Fitting a nanobody to an aromatic patch bordered by arginines

The site on this cytoplasmic protein from Chytridiomycetes fungi posed a mixed chemical problem. Aromatic and aliphatic side chains, which favor burial, lay beside arginines, which need water or polar partners, and a 122-residue nanobody had to accommodate both. All structures and binding effects described here were computed, and none was measured.

Target sequence: MCDAAPHPSDATITVRLIRSFEFRTLKNLVLRHQDLTTVTGRALQQLVQTKIETEPGFKPYLGNAFDTLKIYMKPHGAKTQNLVINLDHDNDWIIQDDISLAEQGVEHETELSYFSRAAYNAFKAHPEMKWI

Starting nanobody: QVQLAESGGGLVQAGGSLRLSCAASGRTFSTLAMGWFRQAPGKERDFVAGIIWADGITYYADSVKGRFTITRDNYKNTLYLQMDSLKPEDTAVYYCKGKFEDIDTLDPFDVWGQGTLVTVSS

This is the structural model for those sequences.
């Protein structure tokens, strides 16, 4: 007898907070017991901000201009070779504020990146490390 | 503040090897990246090799690939450059550069070392 897939109303997701694309400064925040059918993109951003205020090791991530969530990796989907962020899917994997996570394709064990859109755009234009 | 102290330069014959060290010291910083640059007389300071501190990914100038190896020791906050198969055109003052951030403010800042002379004789 196969177990049922995890219910979207009680899911675990990972949010990858990216403080720097150039220096690959990021930290994962695991969020358990999330109702993906009711949590919106805006609500997730607020939850992350609240959670990092109390979680150890996230002090450098306070006060950052994080404004954009994007799916990094779906369970059972093709993986990107970029260890920091998925540079594809800007048209369909950026999370909209007022739509539930489930409606936007987030499911149990989805990984999301949380970052500054301005910093992402700058990195995407010039992904090479500047040494000088 | 952070200070960089280079060592390991000197005179070596062509085909020889040298190992440069650069120790980062100070308080209230974390390291984002470190690298080596060199400047021959009358020339601009050129990139030699660099390493991203978080994941250890390395970068090399084409002129040194396969001959030079950059490494780091996270515990000692020390950067190394192993230089093998040295050529007279490698003669230069070698500078360590670090990209850091203040632990408290997260403000980024760059620091240069004083330089160490490497002379490769034919």
């Amino acid at each position: 007898m196969c177990d049922a897939a995890p219910h979207p109303s009680d899911a675990t997701i990972t949010v990858r907070l990216i403080r720097s694309f150039e220096f690959r400064t990021l930290k994962n925040l695991v969020l358990r017991h999330q109702d993906l059918t009711t949590v919106t993109g805006r609500a997730l951003q607020q939850l992350v901000q609240t959670k990092i205020e109390t979680e150890p090791g996230f002090k450098p991530y306070l006060g950052n201009a994080f404004d954009t969530l994007k799916i990094y990796m779906k369970p059972h989907g093709a993986k990107t070779q970029n260890l920091v962020i998925n540079l594809d899917h800007d048209n369909d994997w950026i999370i909209q504020d007022d739509i539930s996570l489930a409606e936007q394709g987030v499911e149990h064990e989805t990984e999301l990146s949380y970052f500054s859109r301005a910093a992402y755009n700058a990195f995407k234009a010039h992904p090479e490390m500047k040494w000088i | 503040q952070v200070q960089l102290a280079e060592s390991g330069g000197g005179l070596v014959q062509a085909g020889g090897s040298l190992r440069l060290s650069c120790a980062a010291s100070g308080r209230t910083f974390s390291t984002l990246a470190m690298g080596w640059f060199r400047q021959a007389p009358g020339k601009e300071r050129d990139f030699v090799a660099g390493i991203i501190w978080a994941d250890g990914i390395t970068y090399y100038a084409d002129s040194v690939k396969g001959r030079f190896t950059i490494t780091r020791d996270n515990y000692k906050n020390t950067l190394y450059l192993q230089m093998d198969s040295l050529k007279p055109e490698d003669t230069a003052v070698y500078y360590c550069k670090g990209k850091f951030e203040d632990i408290d403010t997260l403000d980024p800042f760059d620091v240069w070392g004083q330089g160490t002379l490497v002379t490769v004789s034919s």

Numbering runs sequentially along each chain rather than by an antibody scheme. The site centered on the target's loop residues Phe23, Met129, Trp131 and Ile132, with Arg19 and Arg24 on strands. Initially, the nanobody's Leu32, Ala33, Ile52 and Lys99 gathered around Phe23, framework residues Phe37 and Phe47 met Trp131, and Asp55 and Glu101 formed salt bridges with Arg24 and Arg19, respectively. Every substitution was made in the nanobody, on the best design so far, called the baseline.

Round one assessed Ile52Gln in CDR2, and predicted binding was weaker than the baseline's. The isoleucine had rested against the target's Phe23, Met129 and Trp131, whereas the variant could not be placed reliably. A polar amide was probably a poor match for such greasy neighbors.

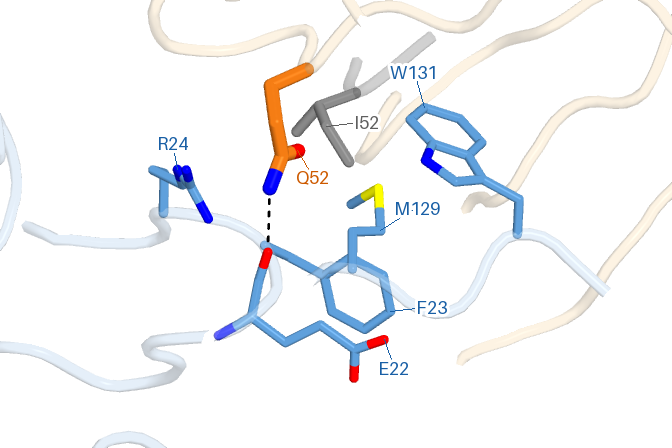
Ile52Gln near target Phe23, Met129 and Trp131, with the old side chain gray, the new one orange and target residues blue. Dashes in these pictures mark polar contacts in a single prediction; the text counts only contacts that most of the models share.

In round two, Ile57Glu in CDR2 with Pro108Arg in CDR3 was a predicted gain for binding. Ile57 had only grazed the target's Arg24, while glutamate formed a salt bridge with it. Pro108 had no consistent partner, and arginine reached the target's Phe23, though it also approached the like-charged Arg19. Either new contact could have helped, and both substitutions entered the baseline.

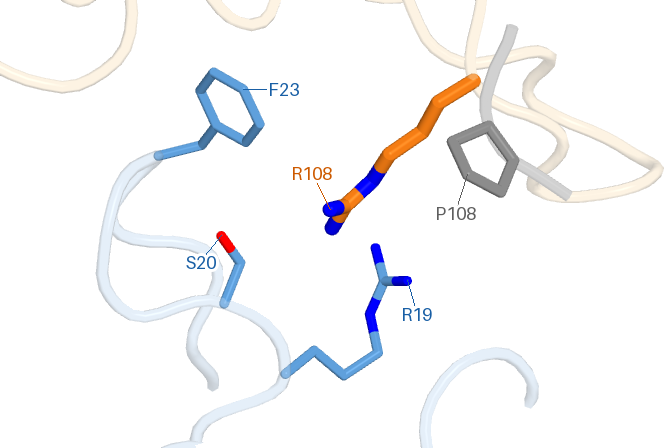
Pro108Arg with target Arg19, Ser20 and Phe23.

Round three combined Met34Pro in CDR1 with Gly50Lys in CDR2, and the variant was predicted to bind far worse than the baseline. Both original residues had been marginal neighbors of the target's Trp131, and no dependable complex emerged afterward. Proline may have distorted the backbone, or lysine may have crowded the tryptophan.

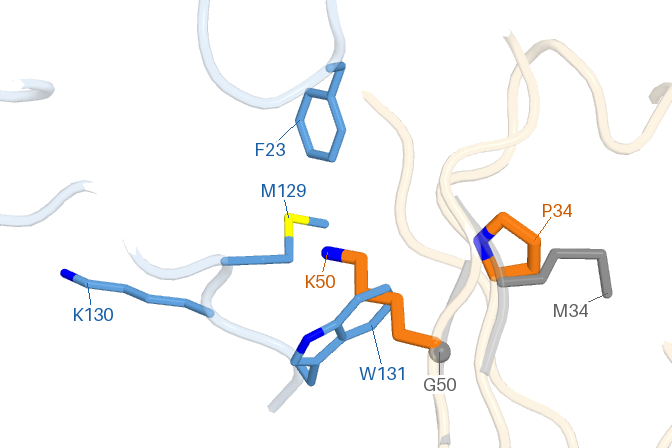
Gly50Lys and Met34Pro, overlaid on the earlier design's pose, near target Met129 and Trp131.

Once Leu32Ile in CDR1 and Ile52Val were made in round four, the modelled interaction was severely undermined. Both positions had touched the target's Phe23, and Ile52 by now also met Arg24. The variant's placement was uncertain. These substitutions preserved hydrophobicity, so branching or length probably mattered at one or both positions.

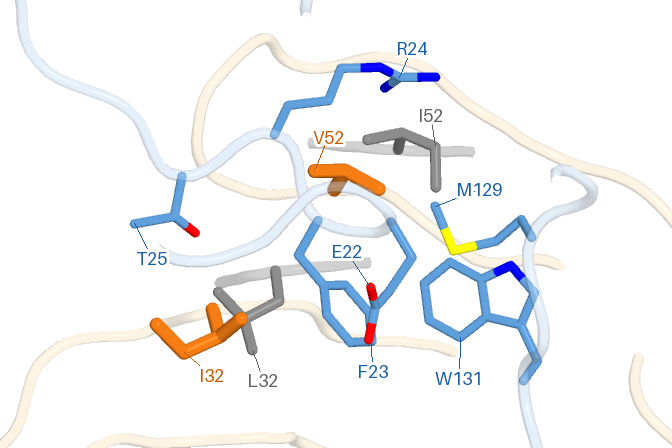
Ile52Val and Leu32Ile around target Phe23, Arg24, Met129 and Trp131.

With Leu32Phe and the CDR3 substitution Leu106Ile in place in round five, predicted binding fell. Position 32 still met the target's Phe23, and position 106 still met its Pro60, so the contacts did not explain the decline.

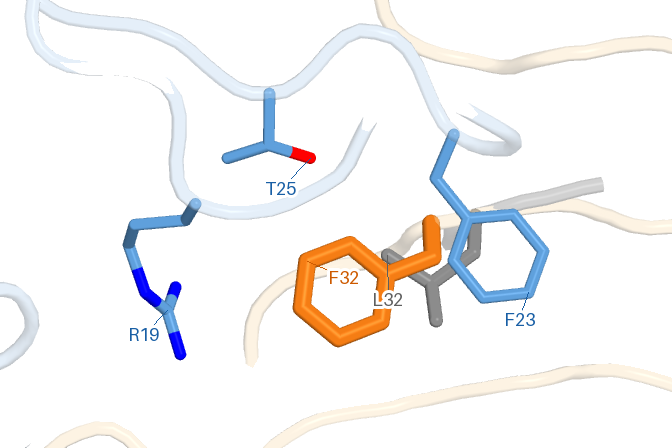
Leu32Phe beside target Arg19, Phe23 and Thr25.

Round six examined Ala54Asp in CDR2, for which computed binding was weaker than the baseline's. Alanine had lain against the target's Arg24. Aspartate made no lasting contact, and the nanobody's Ile52 lost that arginine too. An acid near a base did not guarantee a salt bridge, and with Asp55 and Glu57 already there, another negative charge may have unsettled the loop.

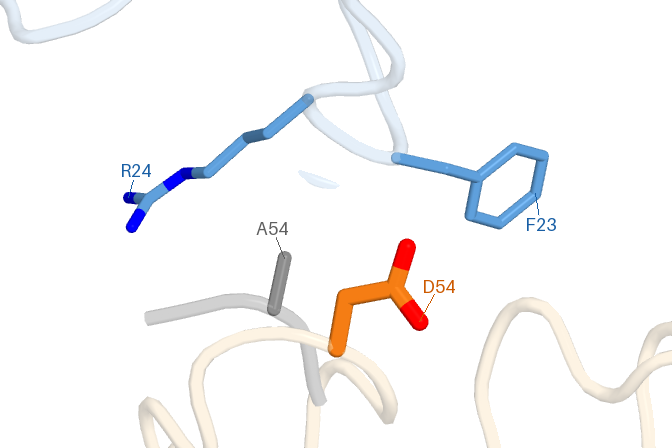
Ala54Asp beside target Phe23 and Arg24.

The pairing of Ala54Trp and Glu57Asn in round seven was a large predicted loss. Tryptophan extended beyond the target's Arg24 to Thr25 and Leu26. Asparagine still touched Arg24 but could not supply the salt bridge, and Ile52 again lost contact with it. The extra surface apparently failed to offset the missing charge, or was itself an obstruction.

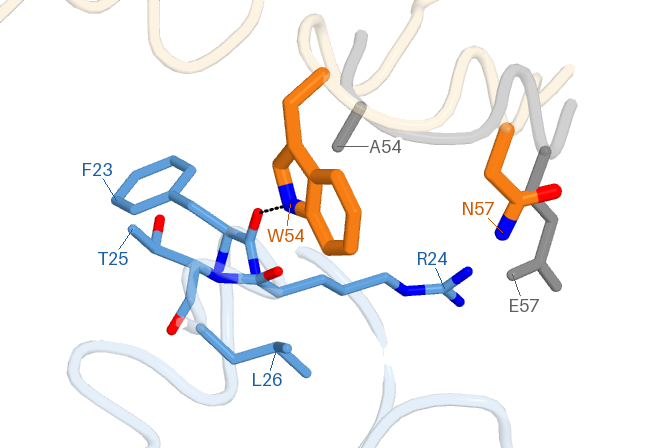
Ala54Trp and Glu57Asn with target Arg24, Thr25 and Leu26.

Relative to the baseline, Ile52His in round eight was predicted to bind worse. Histidine kept the target's Arg24 and Met129 but gave up Phe23 and Trp131, while the nanobody's Ala33 traded Phe23 for Met129. As with glutamine, a more polar side chain seemed ill suited to covering this patch.

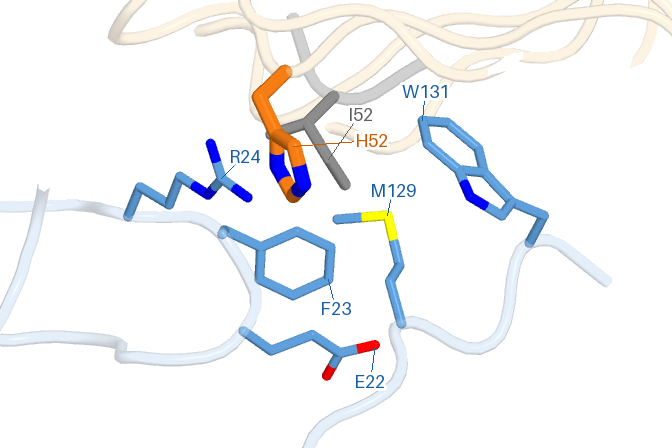
Ile52His among target Phe23, Arg24, Met129 and Trp131.

Once Gly35Pro was made in CDR1 in round nine, the predicted interaction was strengthened. Glycine had offered no persistent contact, whereas the proline ring sat against the target's Trp131, which the nanobody's Ala33 relinquished. Proline often stacks well on aromatic rings, and here it plausibly filled a gap. It joined the baseline.

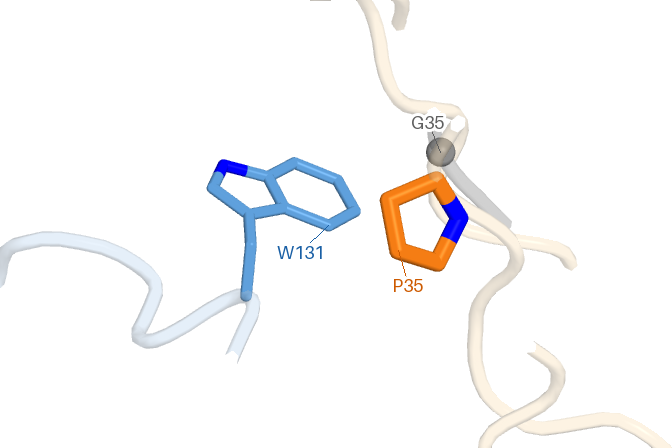
Gly35Pro beside target Trp131.

With Leu32Trp in place in round ten, computed binding fell sharply. Where leucine had met only the target's Phe23, tryptophan also reached Ser20 and Thr25. The nanobody's Ala33 regained Trp131, but its Ile52 lost Arg24 and its Arg108 lost Phe23. The larger ring seemed to gain its reach at the expense of the surrounding fit.

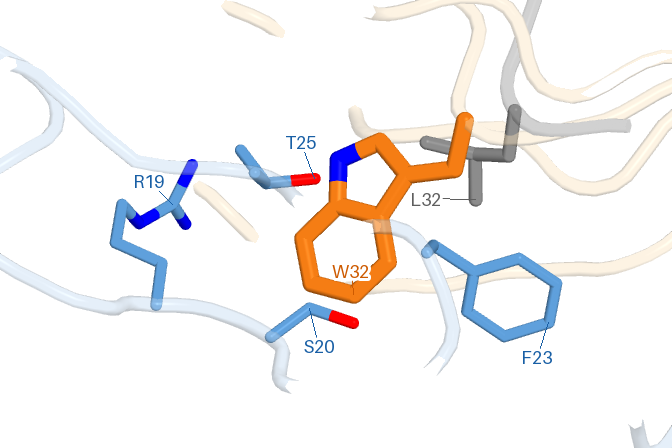
Leu32Trp with target Arg19, Ser20, Phe23 and Thr25.

Round eleven assessed Leu32Ser with Tyr59Trp in CDR2, and predicted binding was much weaker than the baseline's. Leucine had covered the target's Phe23, while tyrosine had hydrogen-bonded to Arg24 and leaned on Trp131. The variant had no trustworthy binding geometry. Lost nonpolar surface at 32 or added bulk at 59 could have been responsible.

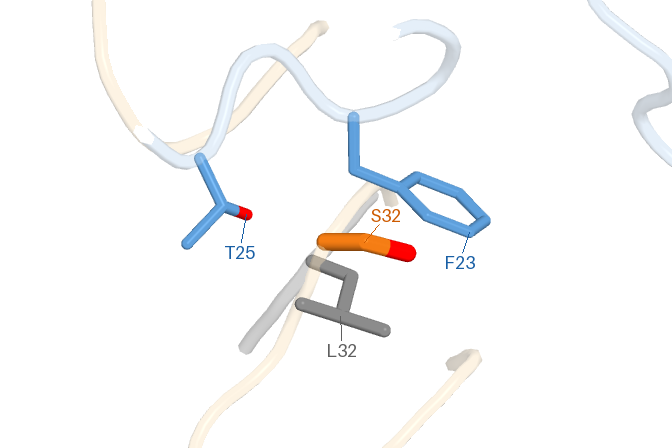
Leu32Ser, overlaid on the earlier design's pose, near target Phe23 and Thr25.

In round twelve, Gly50Ala with Ala54Gln was a predicted loss. The new methyl at 50 firmed up contact with the target's Trp131, but glutamine only brushed the stretch from Phe23 to Leu26, replacing alanine's steady contact with Arg24. The nanobody's Ile52 lost Met129. Gains elsewhere, including a salt bridge from Arg108 to the target's Glu22, apparently did not compensate.

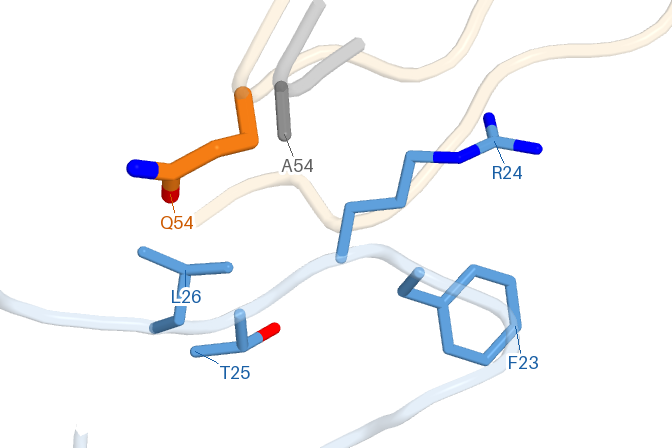
Ala54Gln alongside target Phe23, Arg24, Thr25 and Leu26.

Round thirteen paired Leu32Trp with Arg108Val, and the variant was expected to bind far worse than the baseline. Tryptophan spread over the target's Arg19, Ser20, Phe23 and Thr25, while valine abandoned Phe23 and only skimmed Arg19. The nanobody's Lys97 gained a hydrogen bond to the backbone of target Ile132, without rescuing the design. Since Leu32Trp alone had fared badly, the valine's share was unclear.

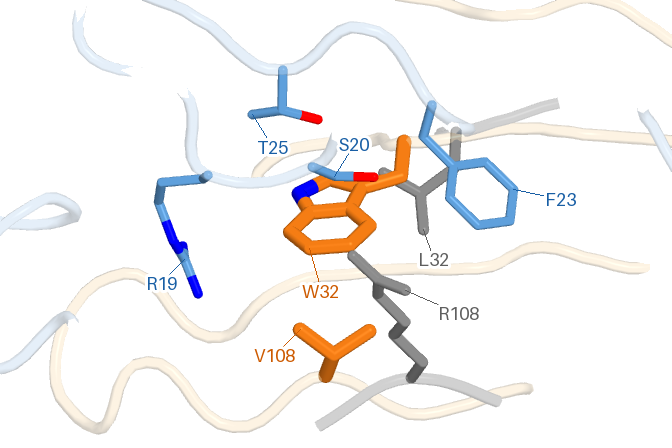
Leu32Trp and Arg108Val with target Arg19, Ser20, Phe23 and Thr25.

Once Leu32Phe and Tyr59Phe were made in round fourteen, the modelled interaction was greatly undermined. Phe32 touched the target's Thr25 as well as Phe23, while the nanobody's Arg108 lost Phe23 and sat near the positive Arg19. Phe59 kept Trp131 but lacked the hydroxyl for bonding to Arg24. The trouble at Arg108 echoed round ten and suggested crowding from position 32, though the hydroxyl may also have mattered.

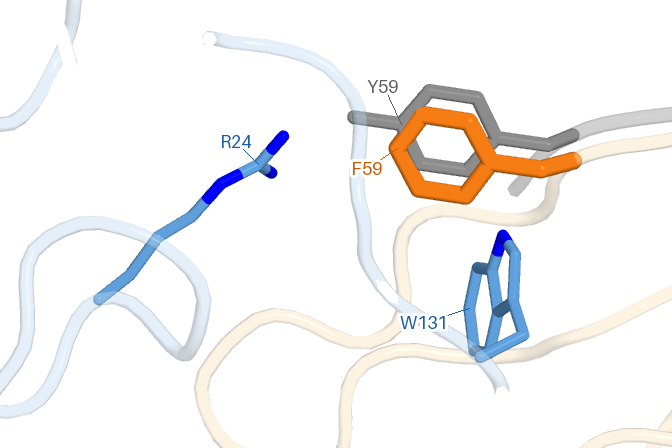
Tyr59Phe with target Arg24 and Trp131.

With Asp55Val in CDR2 and Tyr59Gln in place in round fifteen, predicted binding rose. Valine exchanged a salt bridge with the target's Arg24 for nonpolar contact with Arg24 and Val84. Glutamine gave up the hydrogen bond to Arg24 but formed one with Trp131 while still lying against it. The nanobody's Ile52 lost Trp131, and its Ala54 lost Arg24. Perhaps Glu57 sufficed as the arginine's charged partner. Both substitutions were kept, and their contributions could not be separated.

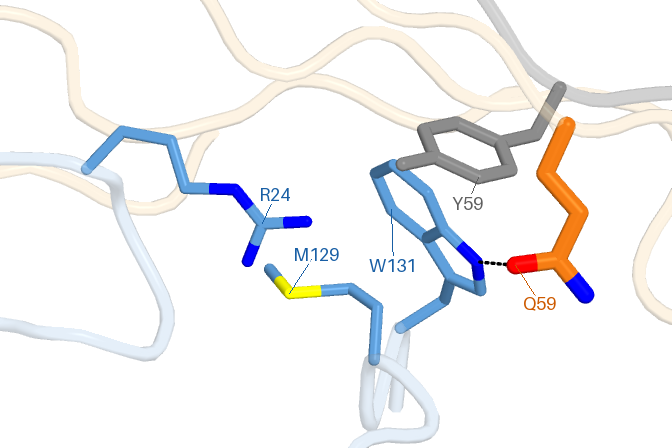
Tyr59Gln with target Arg24, Met129 and Trp131.

That variant was the best overall, carrying Gly35Pro, Asp55Val, Ile57Glu, Tyr59Gln and Pro108Arg. It was predicted to bind far better than the starting nanobody, with a confidently modelled interface.

Final nanobody: QVQLAESGGGLVQAGGSLRLSCAASGRTFSTLAMPWFRQAPGKERDFVAGIIWAVGETQYADSVKGRFTITRDNYKNTLYLQMDSLKPEDTAVYYCKGKFEDIDTLDRFDVWGQGTLVTVSS

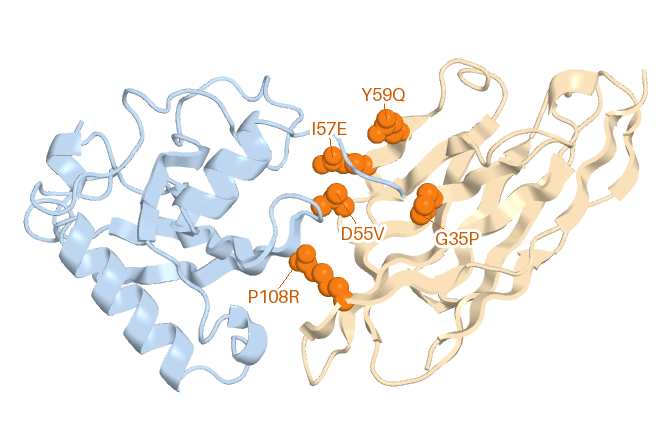
The final complex, with the target pale blue, the nanobody pale orange and side chains differing from the start as orange spheres.

For this target, the predictions favored close nonpolar coverage of Phe23 by the nanobody's Leu32, Ala33 and Ile52, supported by the long side chains of Lys99 and Arg108. Around the target's Trp131, they favored proline at 35, the framework rings of Phe37 and Phe47, and a glutamine at 59 able to hydrogen-bond. Target Ile132 met the nanobody's Phe37 and Trp112 and hydrogen-bonded through its backbone to Lys99. At the edges, the preferred design set Glu57 against Arg24 and Glu101 against Arg19, with aliphatic Val55 and Leu106 against the target's Val84 and Pro60.

The predictions disfavored polar residues at 52, tryptophan at 32 and aspartate at 54. Every other replacement of Leu32 or Ala54 also lost ground, though only in combinations, as did the variants that altered Gly50. Overall, they favored compact side chains that fitted the aromatic patch over bulky ones that merely touched more of the target.